The starting design was an antibody Fv directed against a putative pterin-4-alpha-carbinolamine dehydratase from Flavobacteriia.

Target sequence: MEKLTEVQIAEKLKALPHWTFADGYLVSTFQFNDFKECFSAMSRIAFECESHGHHPDWSNRYNRLLIKLITHDAKGVTQKDFDLAGSIEECMISKG

Starting Fv: VH: QVQLVQSGSELKKPGASVKVSCKASGYTFTDYDMNWVRQAPGQGLEWMGWIITGFGVTTYAQGFTGRFVFSLDTSVSTAYLQISSLKAEDTAVYYCARELFEKVGGGGLVRALDVWGQGTTVTVSS VL: DIQMTQSPSTLSASVGDRVTITCRASQSIGNRLAWYQQKPGKAPKLLIYKASTLQSGVPSRFSGSGSGTEFTLTISSLQPDDFATYYCQQDIIFPSTFGQGTKLEIK

Predicted starting complex, target first:
């Protein structure tokens, strides 16, 4: 899987309104009503990660979830990161 | 009332340091990320970088990777900008600004800057 | 890095006029564009984000349009309170960048 260029990343980010490219990562921060809702979303996202065979660098604090995506083997952002980001966004919409 | 209140203006000599504070009130400080924006006299707005307040993760624009340091004190809901080894070209108004939060679905941050501090003028002259 | 270029740099208009300000990105940014208003000695104020979404509390005479590389801010009927400098900003690729500004002056 090849590392995407900045132009390619900007083009693909058009479909991902809550994601930004920063410091070599796709970055997003989500906020939920409480910890239970955040954890529920994380559990659904974890299922998607296993389905994709791809996993985020992520952190949770109570109702906030910081998600950073990179493909370590490619030392950059690839299509795998965008595919997973899309699934993550769908998890947020369907929970809504 | 959502507010960002910055520390007062500073008059400094070259080589000194300054620490600008940005105190948040009316919202949960760690729920929104903080940005710093500079405006030199008669000039436009320049993004300096951000700090993810809940996690302490920072990103600096290229021109700000040396003498400029963002930090937080979450116990008093305050973000800081420290500038060391001040130069005349550092003369500017420095703004803190928080990111907009969009509450659609799971709710994500939109990187637009919806609340701004009043600005802190730093003047560096010999 | 993505450069943002505004035009015109200065615009003179009268109360009641319809005015447009344009912003061009050096590469496609989708709708990841915000507009800010700044009056002398004051902090910027968010007007529009996502190219066309009006921020809460902003008068409906302000509107935004565009996508990709070309964007406009329109004020349908200029009011005395609208004389200010306007900035666009992209937030799709960091470093985030602002346009150089458009000063809207009373004729």
């Amino acid at each position: 899987m090849e590392k995407l260029t900045e132009v390619q990343i900007a083009e693909k980010l058009k479909a991902l309104p809550h994601w930004t490219f920063a410091d070599g990562y796709l970055v997003s921060t989500f906020q939920f009503n409480d910890f239970k809702e955040c954890f529920s979303a994380m559990s659904r996202i974890a299922f998607e990660c296993e389905s994709h065979g791809h996993h985020p660098d992520w952190s949770n604090r109570y109702n906030r979830l910081l998600i950073k995506l990179i493909t370590h083997d490619a030392k950059g952002v690839t299509q795998k990161d965008f595919d997973l980001a899309g699934s993550i966004e769908e998890c947020m919409i369907s929970k809504g | 009332q959502v507010q960002l209140v910055q520390s007062g203006s500073e008059l400094k000599k070259p080589g000194a340091s300054v620490k600008v504070s940005c105190k948040a009130s009316g919202y949960t400080f760690t729920d929104y990320d903080m940005n710093w924006v500079r405006q030199a006299p008669g000039q436009g707005l320049e993004w300096m970088g951000w700090i993810i307040t809940g996690f302490g993760v920072t990103t600096y624009a290229q021109g700000f990777t040396g003498r400029f340091v963002f930090s937080l004190d979450t116990s008093v809901s305050t973000a800081y900008l420290q500038i060391s080894s001040l130069k005349a070209e550092d003369t500017a108004v420095y703004y803190c600004a928080r990111e907009l939060f969009e509450k659609v679905g799971g709710g994500g941050l939109v990187r637009a800057l919806d609340v701004w501090g009043q600005g802190t003028t730093v003047t560096v002259s010999s | 890095d993505i450069q943002m270029t505004q035009s015109p740099s200065t615009l003179s208009a009268s109360v009641g006029d319809r005015v447009t300000i344009t912003c061009r990105a050096s590469q496609s940014i989708g709708n990841r564009l915000a507009w800010y208003q700044q009056k002398p000695g004051k902090a910027p104020k968010l007007l529009i984000y996502k190219a066309s979404t009006l921020q809460s509390g902003v008068p409906s005479r302000f509107s935004g349009s565009g996508s990709g590389t070309e964007f406009t801010l329109t004020i349908s009927s200029l009011q005395p309170d609208d004389f200010a400098t306007y900035y666009c900003q992209q937030d799709i690729i960091f470093p985030s960048t602002f346009g150089q500004g458009t000063k809207l002056e009373i004729k």

Residues are numbered sequentially along each chain. All structures and binding outcomes here are computed predictions, with no affinity measurements to support them.

The heavy chain lay across the target's strands, with its CDR-H2 against target D23, V27 and the stretch from S59 to L66, and its CDR-H3 reaching target H18, T29, Q31 and M92. The light chain covered the target helix bearing E6 to K14, and its CDR-L3 formed backbone hydrogen bonds with target F21 on the neighbouring strand.

Trial 1 made heavy-chain D31E+F101N, in CDR-H1 and CDR-H3, where both original residues packed against target Q31. Computed binding stayed about level, and the starting design was kept. E31 still packed there and N101 formed a hydrogen bond instead, so a polar contact may have compensated for the missing ring.

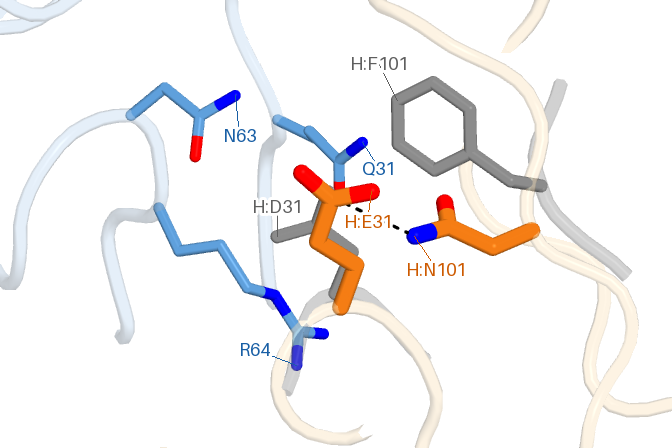
Heavy-chain D31E+F101N near target Q31, N63 and R64, with old side chains gray, new ones orange and target residues blue. Only one of the repeated predictions is pictured each time, with dashes for its possible hydrogen bonds; the text goes by what most predictions agree on, which may be fewer bonds.

In trial 2, heavy-chain G108L replaced a CDR-H3 glycine that only grazed target H18, T29 and F30. There was no appreciable change in computed binding, and the substitution was dropped. Leucine packed against target H18 and F30, but filling that space apparently offered little net benefit.

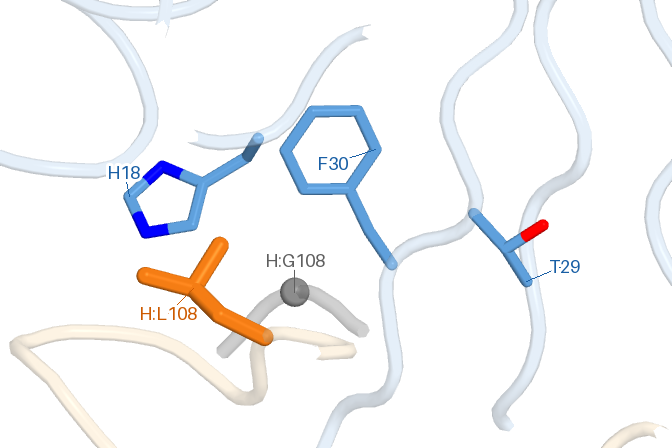
Heavy-chain G108L beside target H18, T29 and F30.

Trial 3 combined heavy-chain I52G with light-chain I92L. The CDR-H2 isoleucine rested on target L66, while the CDR-L3 one packed on target A10 and L13 and shared a backbone hydrogen bond with F21. Computed binding went down. L92 preserved its contacts and G52 made no steady ones, making lost hydrophobic packing the likelier cause, though neither substitution was tested alone.

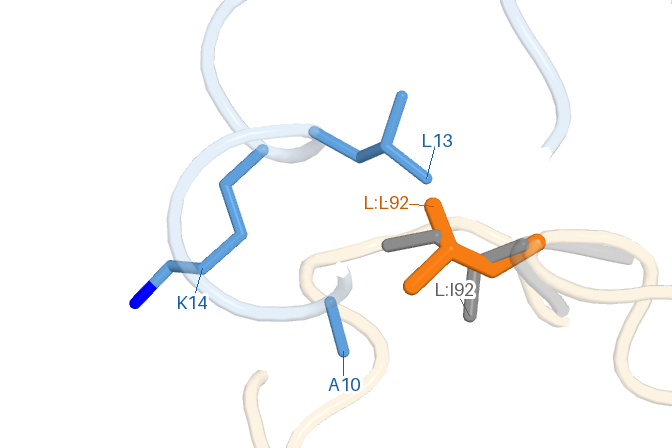
Light-chain I92L with target A10, L13 and K14.

Heavy-chain T59K+G108T followed in trial 4. T59, in CDR-H2, packed against target D23 and hydrogen-bonded to it, while G108 made only glancing contact. Computed binding went down sharply. K59 formed a salt bridge with target D23 and T108 packed on target H18, so these contacts do not explain the loss.

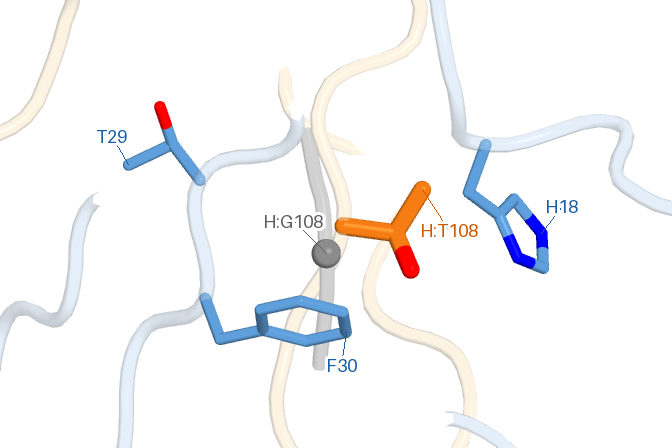
Heavy-chain G108T beside target H18, T29 and F30.

Trial 5 tested light-chain D91Q, at a CDR-L3 residue whose backbone hydrogen-bonded to target T20. Computed binding held steady, leaving the starting design in place. Glutamine only brushed target T20, while heavy-chain R111 gained a hydrogen bond to it, perhaps an even exchange.

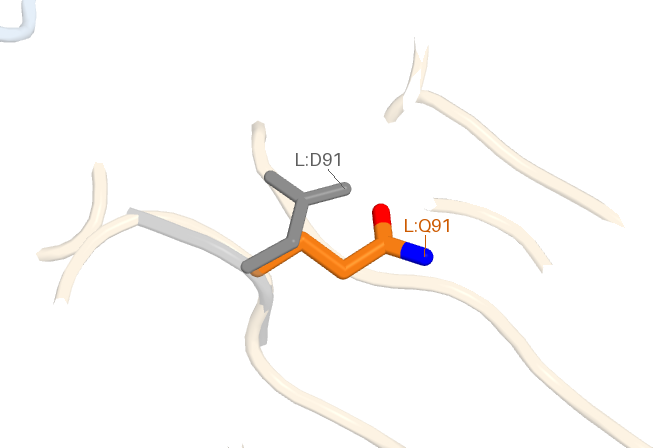
Light-chain D91Q, with no target residue near enough to draw.

Trial 6 paired heavy-chain E102I with light-chain N31D. E102, in CDR-H3, hydrogen-bonded to target H18, whereas N31, in CDR-L1, had no lasting contact. Computed binding went up, and this became the best design so far. Neither new residue touched the target steadily, although heavy-chain F55 extended its packing to target L65. The contacts give no clear explanation, and the credit belongs to the pair.

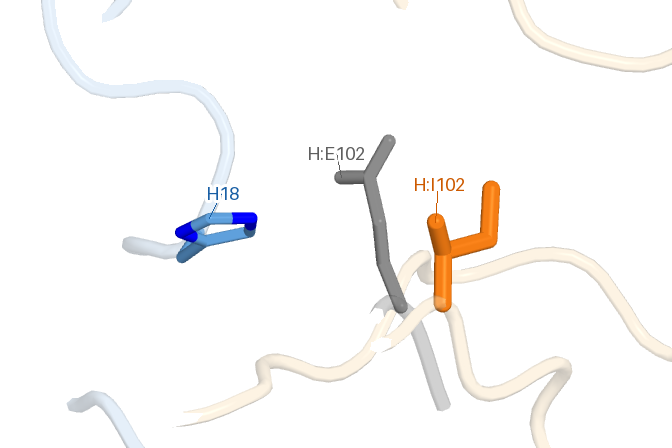
Heavy-chain E102I near target H18.

On that background, trial 7 introduced light-chain G30D, where the CDR-L1 glycine lay just within reach of target K14. The result was a drop in computed binding. Aspartate packed against the lysine without forming a salt bridge. Placing a second acid beside light-chain D31, or losing glycine's backbone freedom, may have been costly.

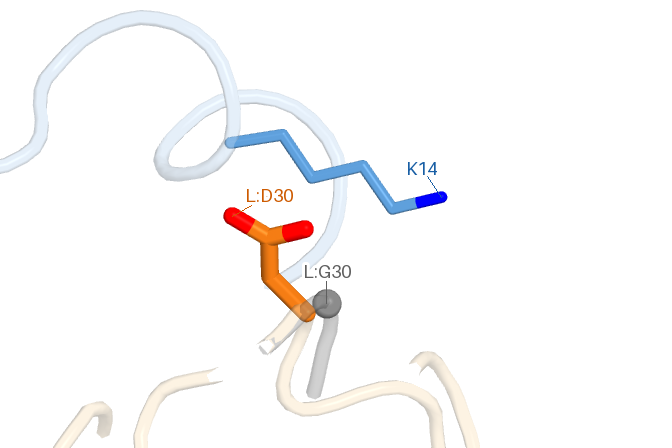
Light-chain G30D next to target K14.

Trial 8 joined heavy-chain F55H to light-chain Q27G. F55, in CDR-H2, packed on target S59, N60, R61, R64, L65 and L66, and Q27, in CDR-L1, on target V7. Computed binding went down steeply, and the Fv adopted a different pose. H55 lay against target Y62 instead, and G27 had no steady partner. A smaller, more polar ring may have suited the original patch poorly, but both substitutions removed packing.

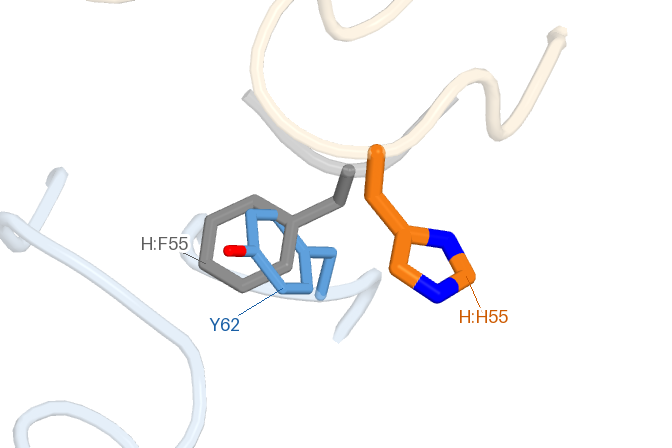
Heavy-chain F55H and target Y62, with the old binder superimposed on the new pose.

Trial 9 made heavy-chain D31V+T59R. By then D31 had a salt bridge with target R64 as well as packing on Q31, and T59 still held target D23. Computed binding fell a long way. In a different pose, V31 kept only the packing, while R59 hydrogen-bonded to the backbone of target L13, L16 and W19. Either the lost salt bridge or the long arginine could have unsettled the original arrangement.

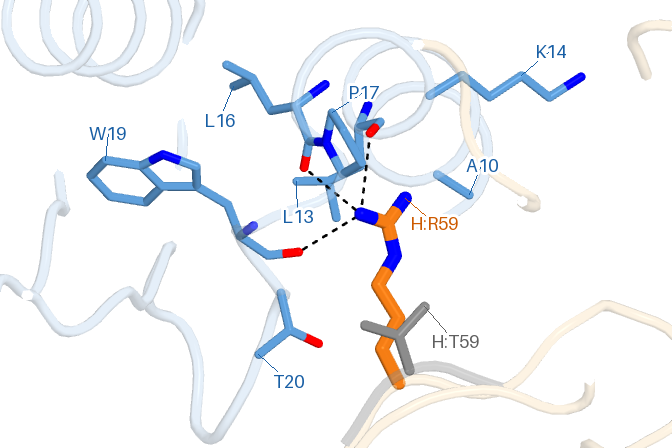
Heavy-chain T59R among target A10, L13, K14, L16, P17, W19 and T20, with the old binder superimposed on the new pose.

In trial 10, heavy-chain D33Y+F55E altered the CDR-H1 aspartate that formed a salt bridge with target R64, together with the phenylalanine lying on that same arginine and its neighbours. Computed binding went down greatly, and no pose could be assigned with confidence. Removing a charge pair and a broad nonpolar contact together plausibly left this side poorly anchored.

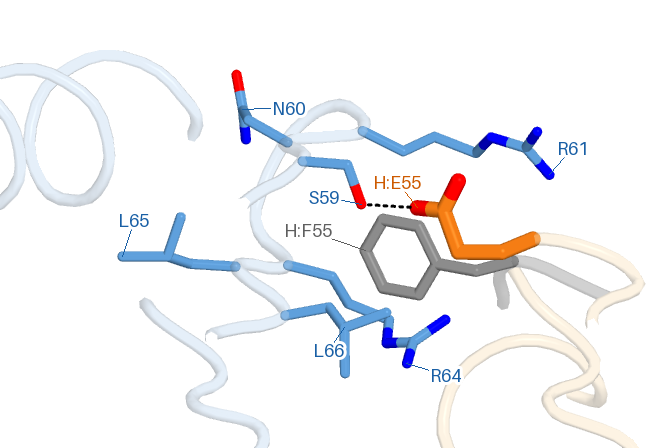
Heavy-chain F55E with target S59, N60, R61, R64, L65 and L66.

Trial 11 made heavy-chain F55I alone, at the ring covering target S59 to R61 and R64 to L66. Computed binding suffered a large fall, with no reliable pose. Hydrophobicity was therefore insufficient: a branched side chain probably could not replace a flat ring spread over the leucines and arginine stems.

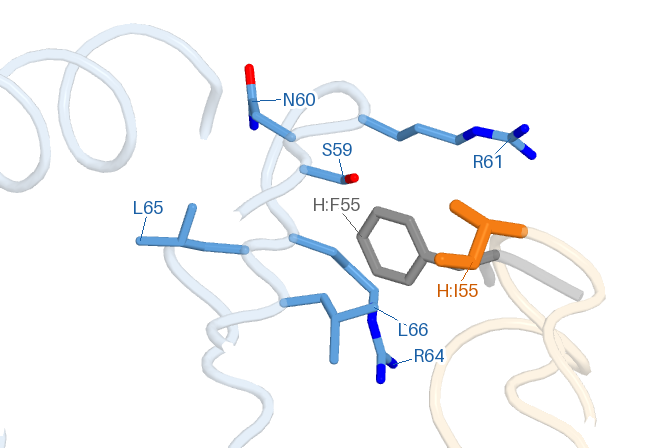
Heavy-chain F55I, laid onto the earlier design's pose, with target S59, N60, R61, R64, L65 and L66.

Trial 12 took heavy-chain T59R by itself, replacing the threonine bonded to target D23. Computed binding went far down. The pose changed, and arginine again reached the backbone of target L13, L16 and W19, so this substitution was enough to cause a loss like that in trial 9. Taken with the lysine variant, it suggests that a short hydroxyl-bearing residue suited this site better than a long cation, despite the nearby acid.

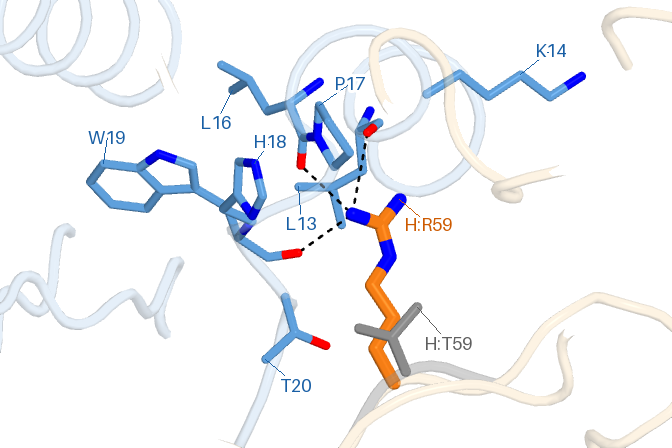
Heavy-chain T59R near target L13, K14 and L16 to T20, with the old binder superimposed on the new pose.

Trial 13 combined heavy-chain F55W, at the ring on the target's S59 to L66 patch, with light-chain R32P. R32, in CDR-L1, hydrogen-bonded to target T20 and the backbone of W19. Computed binding declined heavily. W55 retained much of the packing and hydrogen-bonded to target S59, but P32 had no steady contact, the pose shifted, and heavy-chain T59 left target D23. The bulkier ring, the loss of arginine's hydrogen bonds, or both may have been responsible.

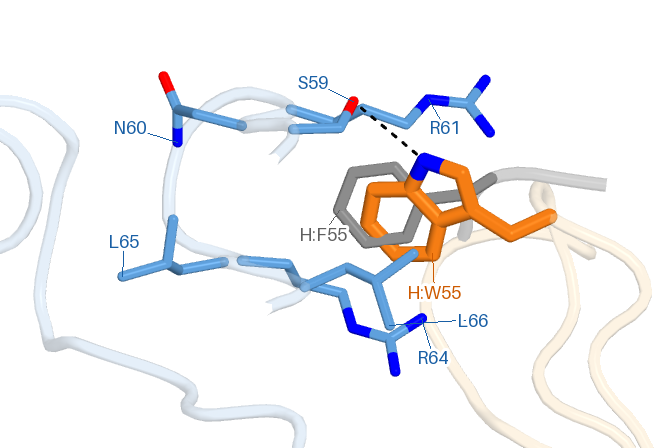
Heavy-chain F55W against target S59, N60, R61, R64, L65 and L66.

Light-chain F94K was the substitution in trial 14. This CDR-L3 phenylalanine packed on target T20 and A22 and made a backbone hydrogen bond with F21. Computed binding went up, making the variant the best design so far. Lysine preserved those contacts and also packed on target F21, while heavy-chain F101 and V104 gained packing on target T29 and F30, respectively. Its flexible hydrocarbon stem may have followed the strand better than a rigid ring, leaving the charge exposed to water.

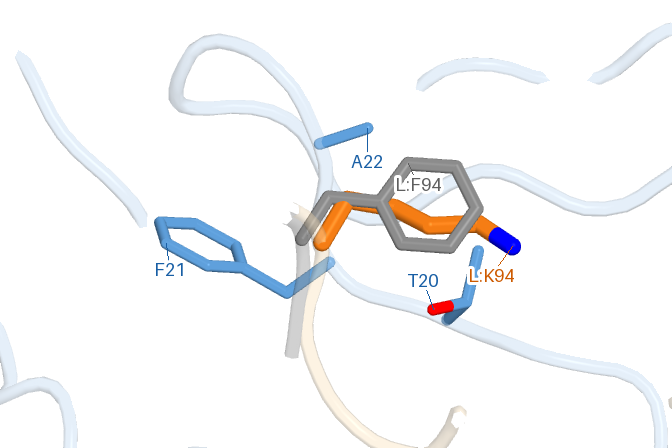
Light-chain F94K along target T20, F21 and A22.

Trial 15 placed heavy-chain I52P+G54N in CDR-H2. I52 now only skimmed target V27, T29 and L66, and the G54 backbone hydrogen-bonded to target R61. Computed binding went down. N54 kept that bond and added packing on target R61, whereas P52 had no steady contact. Proline may have distorted the loop carrying heavy-chain F55, although the two effects could not be separated.

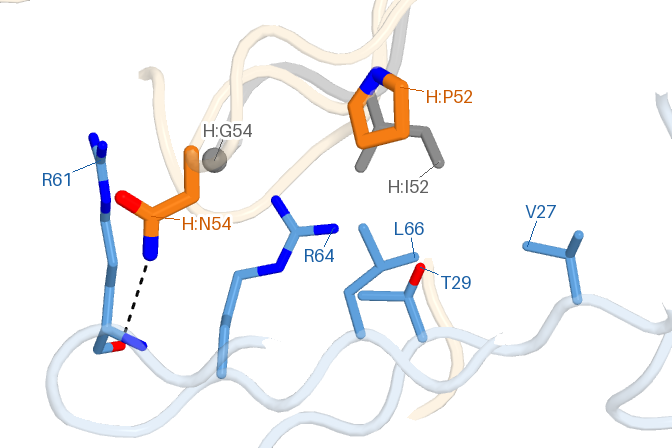
Heavy-chain I52P+G54N near target V27, T29, R61, R64 and L66.

In trial 16, heavy-chain D31S accompanied light-chain K94L. D31 hydrogen-bonded to target Q31, and K94 lay along target T20, F21 and A22. The pair lowered computed binding. Serine kept the hydrogen bond, while leucine, like the earlier phenylalanine, bonded to the backbone of target F21 without packing on it. This fits an advantage for lysine's long stem, but removing an acid near target R64 could also have mattered.

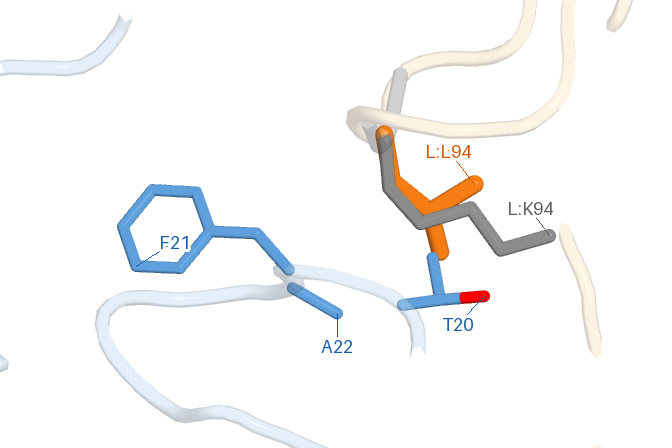
Light-chain K94L along target T20, F21 and A22.

Trial 17 made heavy-chain T58D+G107M. T58, in CDR-H2, was in faint contact with target D23, and G107, in CDR-H3, had no regular partner. Computed binding was essentially unchanged, so the trial 14 design remained the best so far. D58 only grazed target D23 and M107 target H18, suggesting that both sat at a tolerant rim.

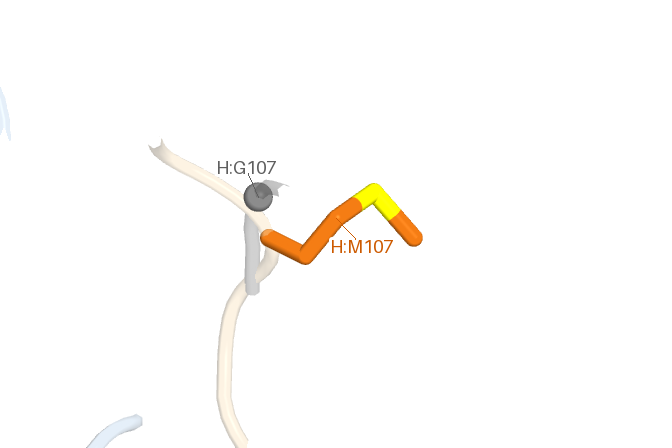
Heavy-chain G107M, with no target residue close enough to show.

Trial 18 paired heavy-chain G54A with light-chain D91Q. The G54 backbone hydrogen-bonded to target R61, and D91 lightly touched target T20. Computed binding went up, and both substitutions were kept. A54 retained the bond and packed on target R64, while Q91 had no steady contact. Since D91Q had been neutral in trial 5, a methyl group filling space beside heavy-chain F55 is a plausible reason, but the background had changed and G54A was never tested alone.

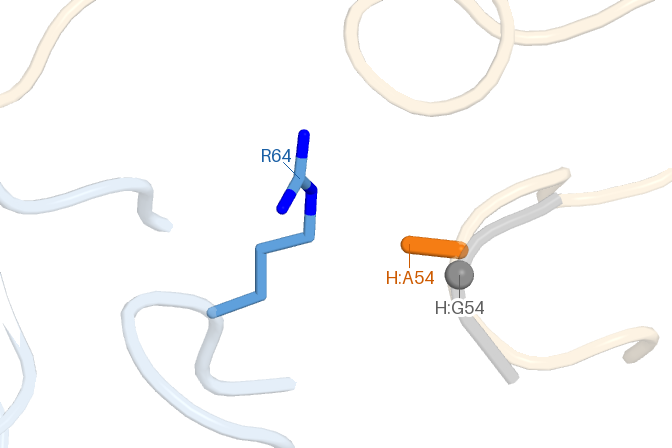
Heavy-chain G54A against target R64.

The trial 18 design was the best overall, carrying heavy-chain G54A+E102I and light-chain N31D+D91Q+F94K. Its computed binding was far above that of the start, and its interface was predicted with confidence.

Final Fv: VH: QVQLVQSGSELKKPGASVKVSCKASGYTFTDYDMNWVRQAPGQGLEWMGWIITAFGVTTYAQGFTGRFVFSLDTSVSTAYLQISSLKAEDTAVYYCARELFIKVGGGGLVRALDVWGQGTTVTVSS VL: DIQMTQSPSTLSASVGDRVTITCRASQSIGDRLAWYQQKPGKAPKLLIYKASTLQSGVPSRFSGSGSGTEFTLTISSLQPDDFATYYCQQQIIKPSTFGQGTKLEIK

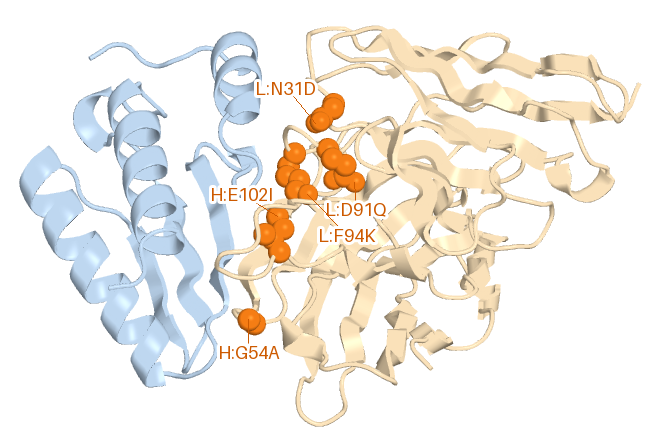
The final complex, with the target pale blue, the Fv pale orange and side chains that differ from the start as orange spheres.

For this target, the predictions favored phenylalanine at heavy-chain 55, lying across the S59 to L66 patch, with a small alanine at 54 and an aspartate at 31 also engaging target R64. They favored threonine at heavy-chain 59 against target D23. In the final model, nonpolar heavy-chain F101, I102, V104 and L109 covered target P17, H18, T29 to F32 and M92. On the light chain, R32 hydrogen-bonded to the backbone of target L13 and K14, I92 and I93 packed on the helix around target A10, and lysine was the preferred residue at 94, along target T20 to A22.

The predictions argued against long basic residues at heavy-chain 59, aspartate at light-chain 30 and replacement of heavy-chain F55, and, on the weaker evidence of paired substitutions, against glycine or proline at heavy-chain 52 and proline at light-chain 32. Added bulk at heavy-chain 107 or 108 brought no computed gain, and placing an opposite charge beside a charged target residue was not enough to earn one.